A binder for this site on an HMA domain-containing protein from Chloroflexota had to accommodate two kinds of chemistry at once. Exposed leucines, alanines and a phenylalanine offered nonpolar surface, while charged side chains and the backbone of a C-terminal tail offered polar groups, which are costly to bury without a partner. The candidate was a helical minibinder of 91 residues. All structures and effects on binding described here were computed with a model, and none was measured.

Target sequence: MEFRALRIPTLTEEVGVKLEGVLHSLPGVDDFSITLETQELRVHFDENQVAFRILIHELAKAGCSLKDIDAALLL

Starting binder sequence: SEKLRRIIKYVVDFIELGADIIDEIIEKMPDKRRAYREVDAKISRIFDEIARFLSIFSEELAEIIAEAIENYLRMLIDKRDRLLEEVRREQ

Computed backbone of the complex, before any changes:
């Protein structure tokens, strides 16, 4: 089980709804939260069911450009 | 160790995402000189973020992590260099 936090500078309520749809549909996503005020997506997932890179590309298909996702190396 | 492997995977995931973003810039941007500048800037930001992250570890641990991710970082440089070759052939 892995945890990642992403910042999506283009995150709006509309984009968030699309991302939630994808996250609900992906096997291996255990839990997630979207915070519009900070433009953050936090996700817990089983890397044996979905690789992080695959998860990101599925989000990019749905509601945001890949280049607009800003992953950070957080503590 | 398990913790070290998870740290390395965290950094590798970050680099691989950066590589995919770079690929999108190269594919989607018609002005290849501008694409080169953006790719080069993105690589610099990736290196800066990794350096900042590694600074929280001991020198010995930072070196182990840096060795483990070296080939992933070289992949980013290779993408930039191939783009530069395209720019030169078109100019």
């Amino acid at each position: 089980m892995e945890f990642r936090a992403l910042r999506i500078p283009t995150l709006t309520e509309e984009v968030g709804v699309k991302l939630e749809g994808v996250l609900h549909s992906l096997p291996g996503v255990d839990d997630f939260s979207i915070t519009l005020e900070t433009q953050e997506l936090r996700v817990h997932f089983d890397e044996n069911q979905v690789a992080f890179r695959i998860l990101i590309h599925e989000l990019a298909k749905a509601g945001c450009s890949l280049k607009d996702i800003d992953a950070a190396l957080l503590l | 160790s398990e913790k070290l492997r998870r740290i390395i995977k965290y950094v590798v995931d970050f680099i691989e995402l950066g590589a995919d973003i770079i690929d999108e810039i190269i594919e989607k941007m018609p002005d290849k000189r501008r694409a080169y500048r953006e790719v080069d800037a993105k690589i610099s930001r990736i290196f800066d973020e990794i350096a900042r992250f590694l600074s929280i570890f001991s020198e010995e641990l930072a070196e182990i992590i840096a060795e483990a991710i070296e080939n992933y970082l070289r992949m980013l440089i290779d993408k930039r260099d191939r783009l530069l070759e395209e720019v030169r052939r078109e100019q």

In the starting model, the binder's first helix ran across the site, from Glu2 and Arg4 on the target's strand to Leu66 and Lys67 in a helical segment. Its second helix met the target's tail at Leu73 and Leu75. Each step made one mutation in the reference, meaning the best design up to that point.

The first step, p.Glu90Ser, was predicted to be neutral. Near the end of the binder's third helix, neither glutamate nor serine made a lasting contact with the target, so the starting design remained the reference.

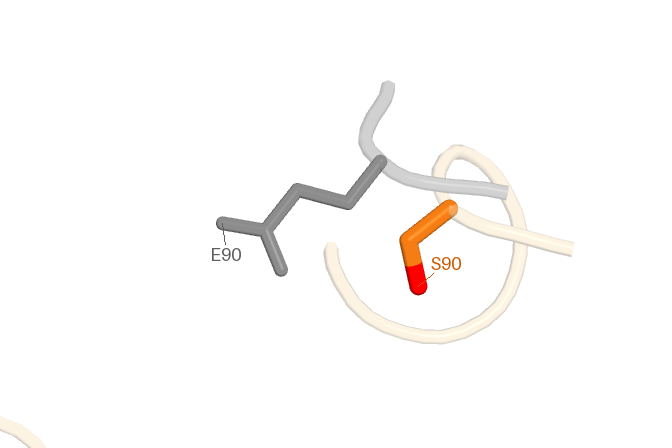
The p.Glu90Ser site, with no target residue near enough to draw; close-ups show the old side chain in gray, the new in orange and target residues in blue. Only one of the repeated predictions is pictured each time, with dashes for its possible hydrogen bonds; only those that persist from model to model count as bonds in the text.

With p.Leu17Pro, predicted binding was far weaker. Leu17, in the first helix, had rested against the target's Phe52, Ile56 and Ala71, whereas the variant could not be placed reliably. Proline lacks both leucine's reach and the amide hydrogen that a helix needs, so it probably disturbed packing and backbone together.

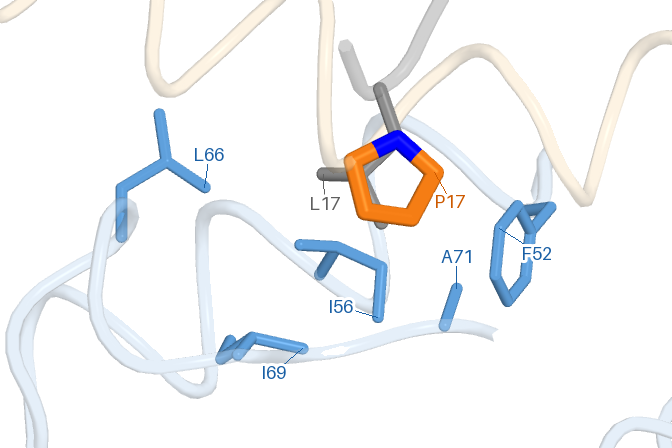
p.Leu17Pro laid onto the reference pose, with target Phe52, Ile56, Leu66, Ile69 and Ala71.

Predicted affinity increased with p.Tyr10Gln, and this variant became the reference. In the first helix, tyrosine had packed against the target's Arg4, Leu73 and Leu74 and hydrogen bonded to the backbone of Ala72 and Leu74. Glutamine kept the Arg4 and Leu73 packing and the Leu74 bond. Elsewhere, binder Phe53 reached target Leu74 and binder Phe57 reached Leu75, although binder Glu24 lost a bond to the backbone of target Lys67. The slimmer side chain may have let the tail settle against the binder's aromatic rings.

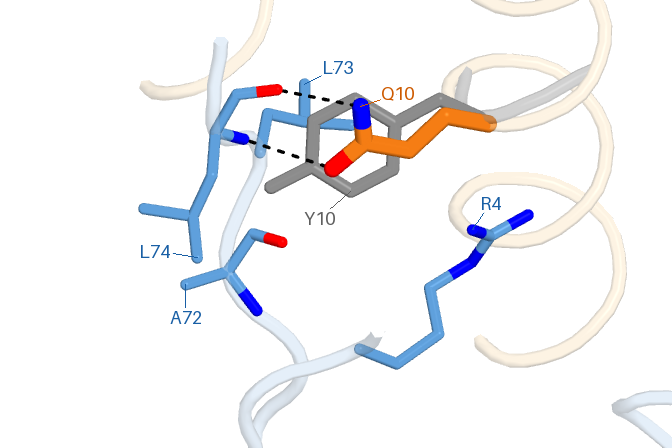
p.Tyr10Gln with target Arg4, Ala72, Leu73 and Leu74.

The mutation p.Arg5Lys left the ranking essentially unchanged and was not kept. It preserved a positive charge in the first helix, at a position where neither residue engaged the target consistently.

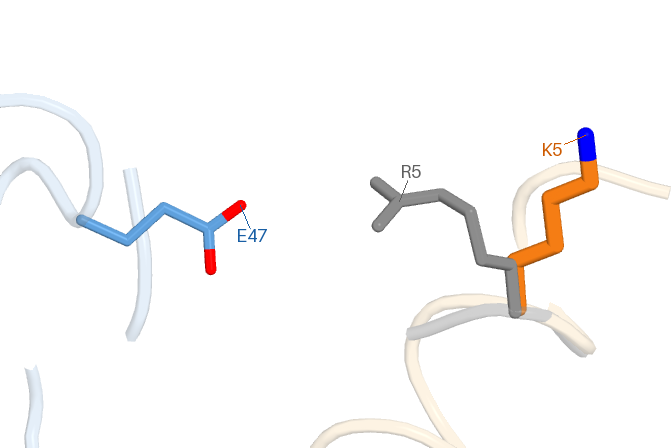
p.Arg5Lys with target Glu47.

In the second helix, p.Glu49Gln was predicted to be neutral. Glutamate had packed against target Leu73 and hydrogen bonded to its backbone, while glutamine only grazed Asp70, Ala71 and Leu73. Binder Val11 and Arg52 also lost their contacts with Leu73. Either these interactions were worth little, or removing the negative charge offset their loss.

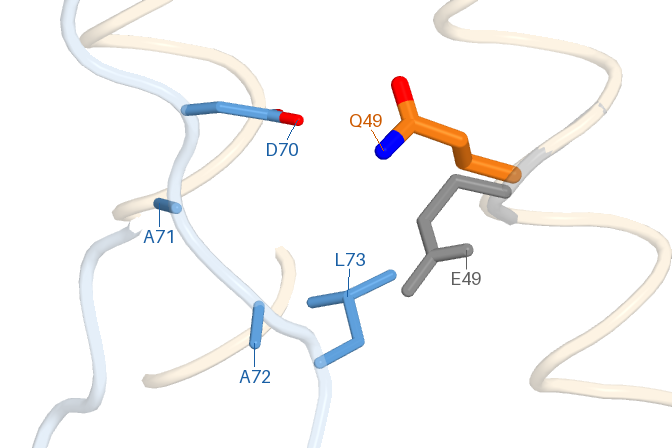
p.Glu49Gln with target Asp70, Ala71, Ala72 and Leu73.

Predicted binding was also about the same with p.Glu49Val, so glutamate stayed. Valine packed against target Leu73 but had no side-chain group for hydrogen bonding. Binder Gln10 gained packing with target Leu74, while binder Leu17 lost target Ile56 and binder Arg52 lost its bond to the Leu73 backbone. Nonpolar contact at this position brought no evident advantage.

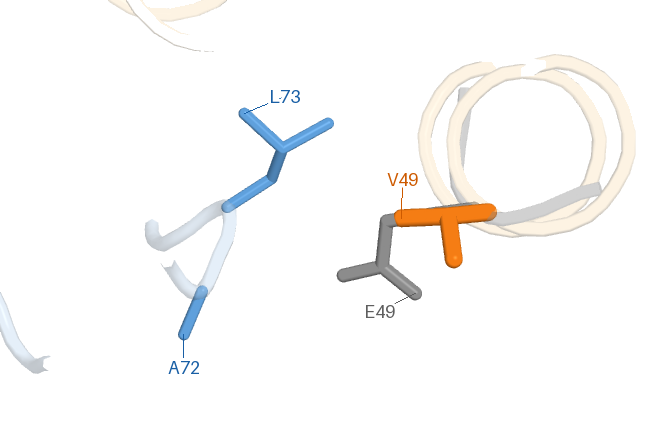
p.Glu49Val with target Ala72 and Leu73.

The p.Ile21Gly variant ranked far lower. From the first helix, Ile21 had packed against the target's Leu66 and Lys67, and with glycine the model found no convincing arrangement of the complex. Glycine supplies no side chain and favors helices poorly, and either deficit could have contributed.

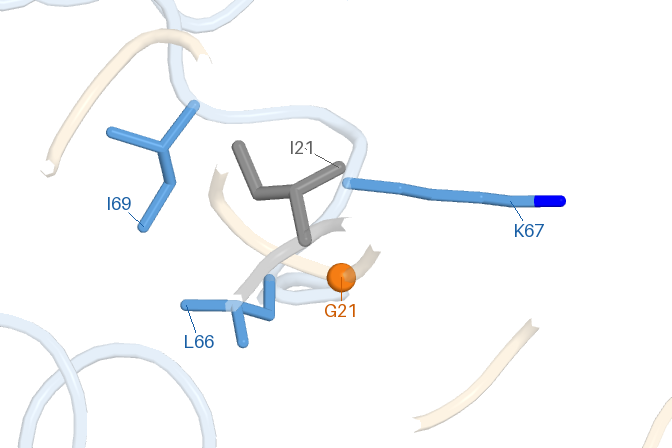
p.Ile21Gly laid onto the reference pose, with target Leu66, Lys67 and Ile69.

For p.Ile50Leu, in the second helix, predicted affinity decreased. Leucine packed against target Leu73, which isoleucine had only brushed, but binder Val11 lost its own contact with that residue. The new contact may have come at the expense of a better fit between the helices and the tail.

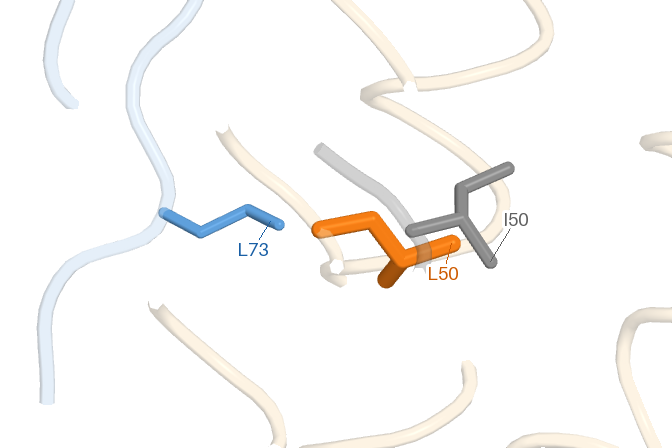
p.Ile50Leu with target Leu73.

The mutation p.Lys9Leu was predicted to be deleterious. This first-helix lysine had lain against target Glu47, whereas leucine made only a glancing contact with Arg4. Although no salt bridge had been modelled, a flexible, positive side chain plausibly suited the acidic neighbor better than a hydrophobic one.

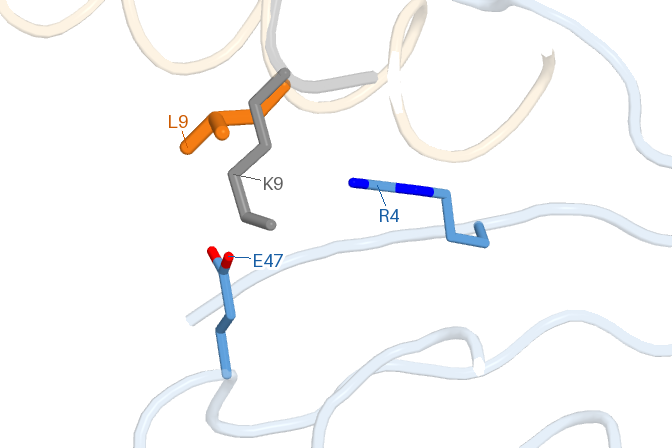
p.Lys9Leu with target Arg4 and Glu47.

Reversing a charge with p.Glu24Lys made predicted binding much weaker. Glu24, farther along the first helix, had packed against target Leu66, and the variant had no dependable binding pose. That packing alone did not explain the effect, but repulsion between the new lysine and nearby target Lys67 was a possible cause.

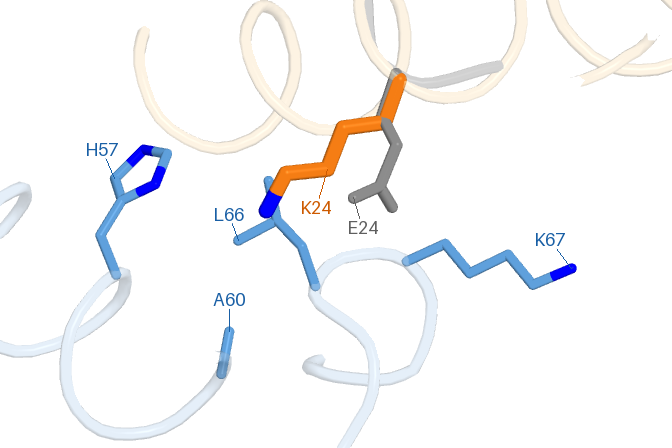
p.Glu24Lys laid onto the reference pose, with target His57, Ala60, Leu66 and Lys67.

With p.Phe53Gln, the design ranked lower. The second-helix phenylalanine had contacted the target's Leu73, Leu74 and Leu75, and glutamine missed Leu74. Binder Ile7 and Val11 gained contact with Leu75, and binder Leu17 with Ala71. However, binder Gln10 lost its Leu73 packing and Leu74 backbone bond, and binder Arg6 lost its salt bridge to target Glu2. The tail appeared to sit differently without the broad ring to support it.

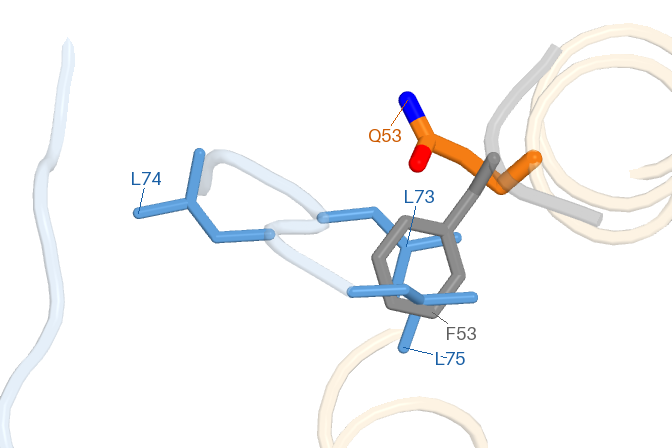
p.Phe53Gln with target Leu73, Leu74 and Leu75.

Predicted affinity decreased with p.Asp20Glu. Like aspartate at this first-helix position, glutamate formed a salt bridge with target Arg53 and both packed against and hydrogen bonded to His57. It even added contact with Leu66. The contacts therefore did not account for the decline, though a longer side chain may have been costlier to hold in place.

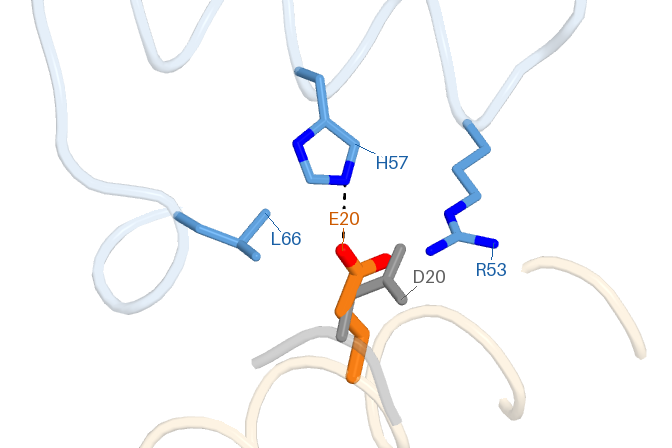
p.Asp20Glu with target Arg53, His57 and Leu66.

The mutation p.Val11Asp was predicted to be strongly deleterious. Valine in the first helix had packed against target Leu73, and the aspartate variant could not be docked with confidence. Placing a carboxylate in nonpolar surroundings probably carried a large desolvation cost, and might also have unsettled the binder's fold.

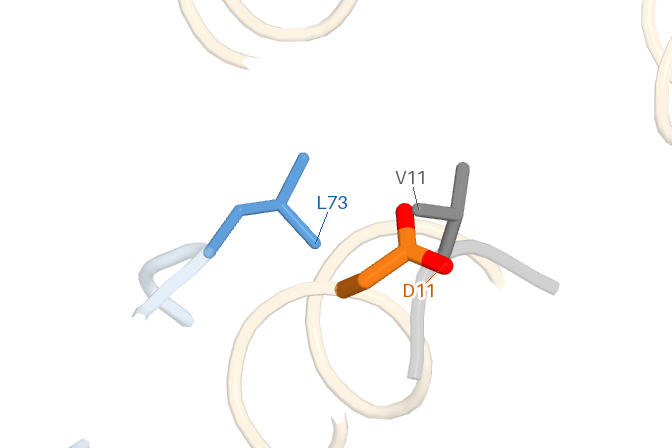
p.Val11Asp laid onto the reference pose, with target Leu73.

Predicted binding was weaker with p.Ile21Phe. The ring retained isoleucine's contact with target Lys67 but lost the one with Leu66, suggesting that a larger, flat side chain fitted this patch less well.

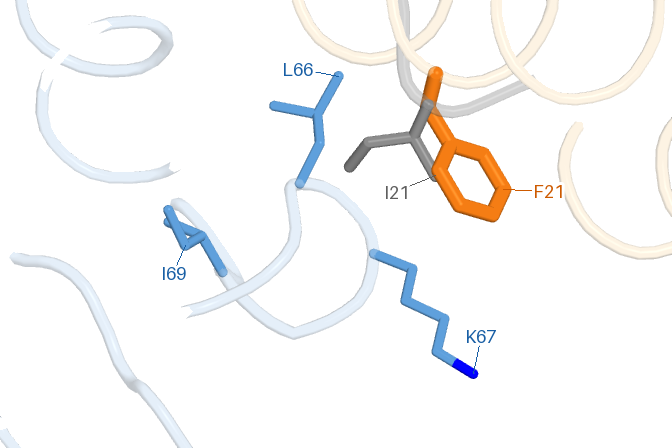
p.Ile21Phe with target Leu66, Lys67 and Ile69.

The p.Ile21Leu variant likewise ranked below the reference. Leucine still met the target's Leu66 and Lys67, but the distant salt bridge between binder Arg6 and target Glu2 disappeared. Local contacts offered no clear explanation, although the different branching could have shifted how the helix lay.

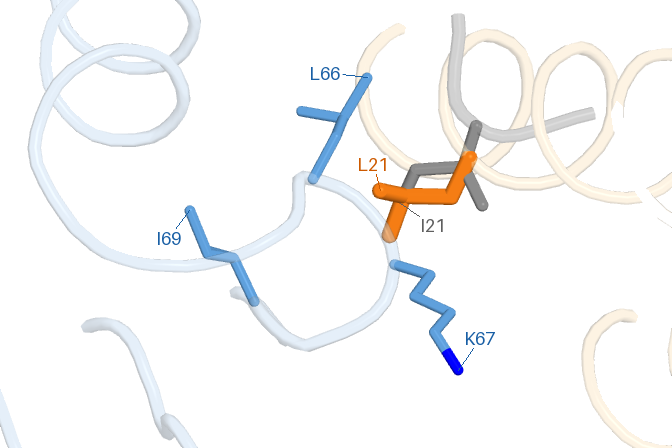
p.Ile21Leu with target Leu66, Lys67 and Ile69.

Predicted affinity fell with p.Phe53Met. Like glutamine, methionine reached the target's Leu73 and Leu75 but not Leu74. Binder Ile7 gained contact with Leu75, while binder Gln10 lost its packing against Leu73 and binder Glu49 its bond to that residue's backbone. Since polar and nonpolar replacements both ranked lower, the ring's shape seemed to matter beyond its hydrophobicity.

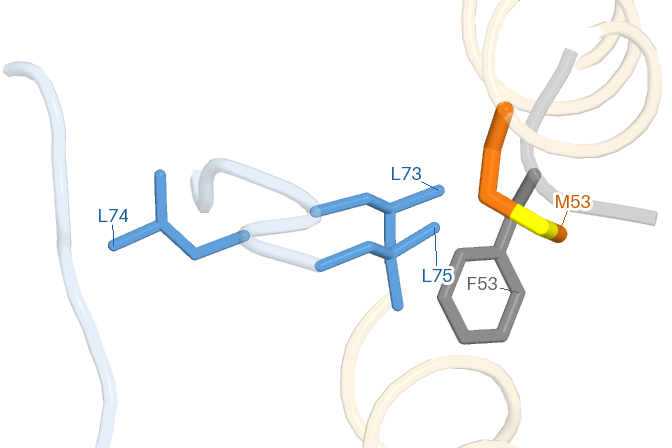
p.Phe53Met with target Leu73, Leu74 and Leu75.

With p.Asp13Asn, predicted binding was far weaker. Asp13, in the first helix, had formed a salt bridge with target Arg4 and packed against Phe52, and no reliable pose emerged for the variant. Asparagine is nearly the same size but uncharged, which pointed to the lost ion pair as the likely cause.

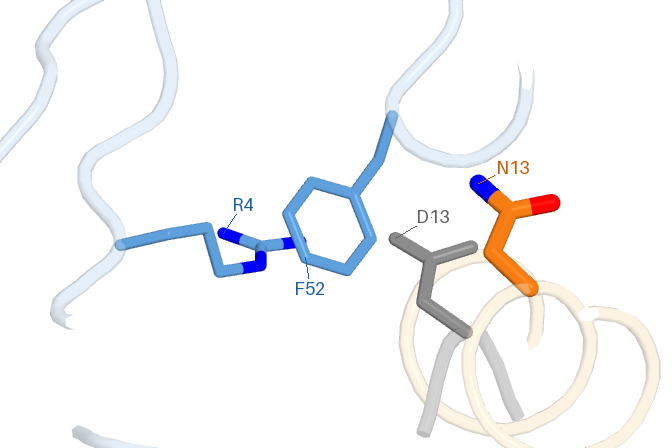
p.Asp13Asn with target Arg4 and Phe52.

The p.Glu49Lys variant ranked far higher and became the reference, carrying Gln10 with it. In place of glutamate's contacts with target Leu73, lysine formed a salt bridge with Asp70 and a hydrogen bond to the backbone of Ala71. Binder Gln10 gained packing with target Leu74, binder Val11 lost Leu73, and binder Leu17 moved from target Phe52 and Ile56 to Leu66. Because glutamine and valine had been neutral here, the gain probably came from supplying a positive partner for Asp70, and not merely from removing a negative charge.

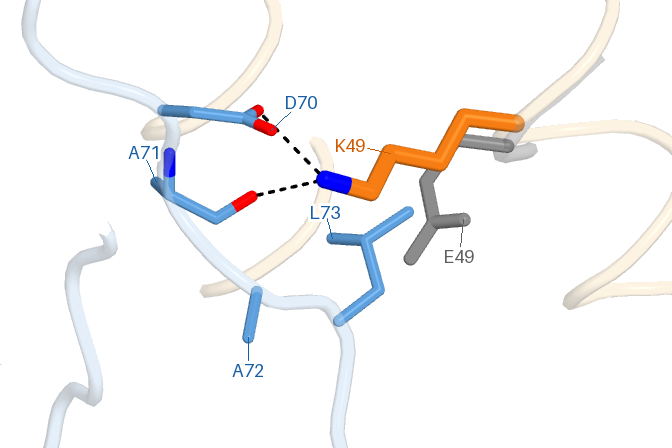
p.Glu49Lys with target Asp70, Ala71, Ala72 and Leu73.

Applied to this new reference, p.Ile21Gly again caused a large decrease in predicted affinity. Isoleucine's packing against the target's Leu66 and Lys67 was removed, and the placement of the binder became uncertain. The added salt bridge evidently could not compensate.

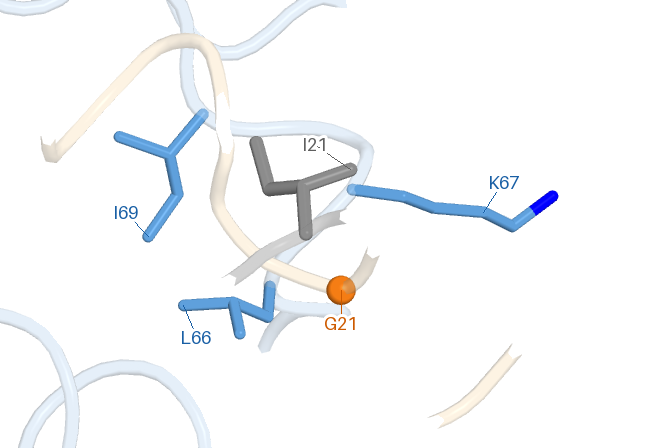
p.Ile21Gly laid onto the pose of the Lys49 reference, with target Leu66, Lys67 and Ile69.

The best design overall combined p.Tyr10Gln and p.Glu49Lys. It ranked far above the starting binder, and its interface was predicted with confidence.

Final binder sequence: SEKLRRIIKQVVDFIELGADIIDEIIEKMPDKRRAYREVDAKISRIFDKIARFLSIFSEELAEIIAEAIENYLRMLIDKRDRLLEEVRREQ

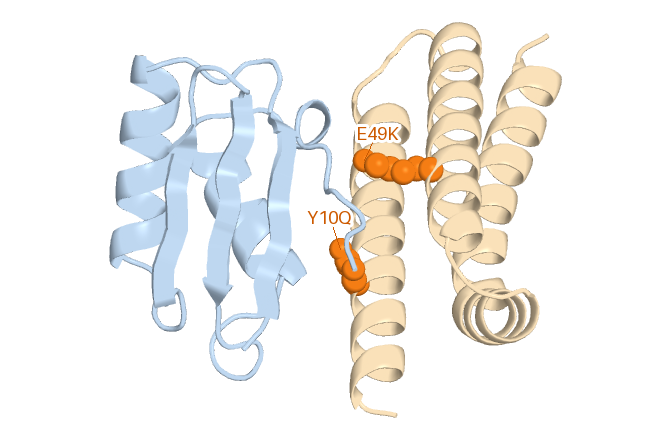
The whole final complex, with the target in pale blue, the binder in pale orange and the side chains of Gln10 and Lys49 as orange spheres.

On this target, the predictions favored a binder with complementary charges around closely fitted nonpolar contacts. The preferred polar groups were aspartate at binder position 13 for target Arg4, the short aspartate at position 20 for target Arg53 and His57, and lysine at position 49 for target Asp70. Glutamine was preferred to tyrosine at position 10, where it bonded to the backbone of target Leu74. Binder Arg6 also paired with target Glu2, though it was never varied.

For packing, the predictions favored isoleucine at position 21 against the target's Leu66 and Lys67, retention of leucine at position 17, and an aromatic ring at position 53 against the leucine-rich tail. Binder Phe14, Ile56 and Phe57 also lined that tail but went untested. The most heavily penalized changes were proline at position 17, glycine at 21, aspartate at 11, lysine at 24 and loss of the charge at 13. Replacing Lys9 with leucine was also disfavored, as were conservative exchanges at positions 20, 21 and 50, even when they kept or added local contacts.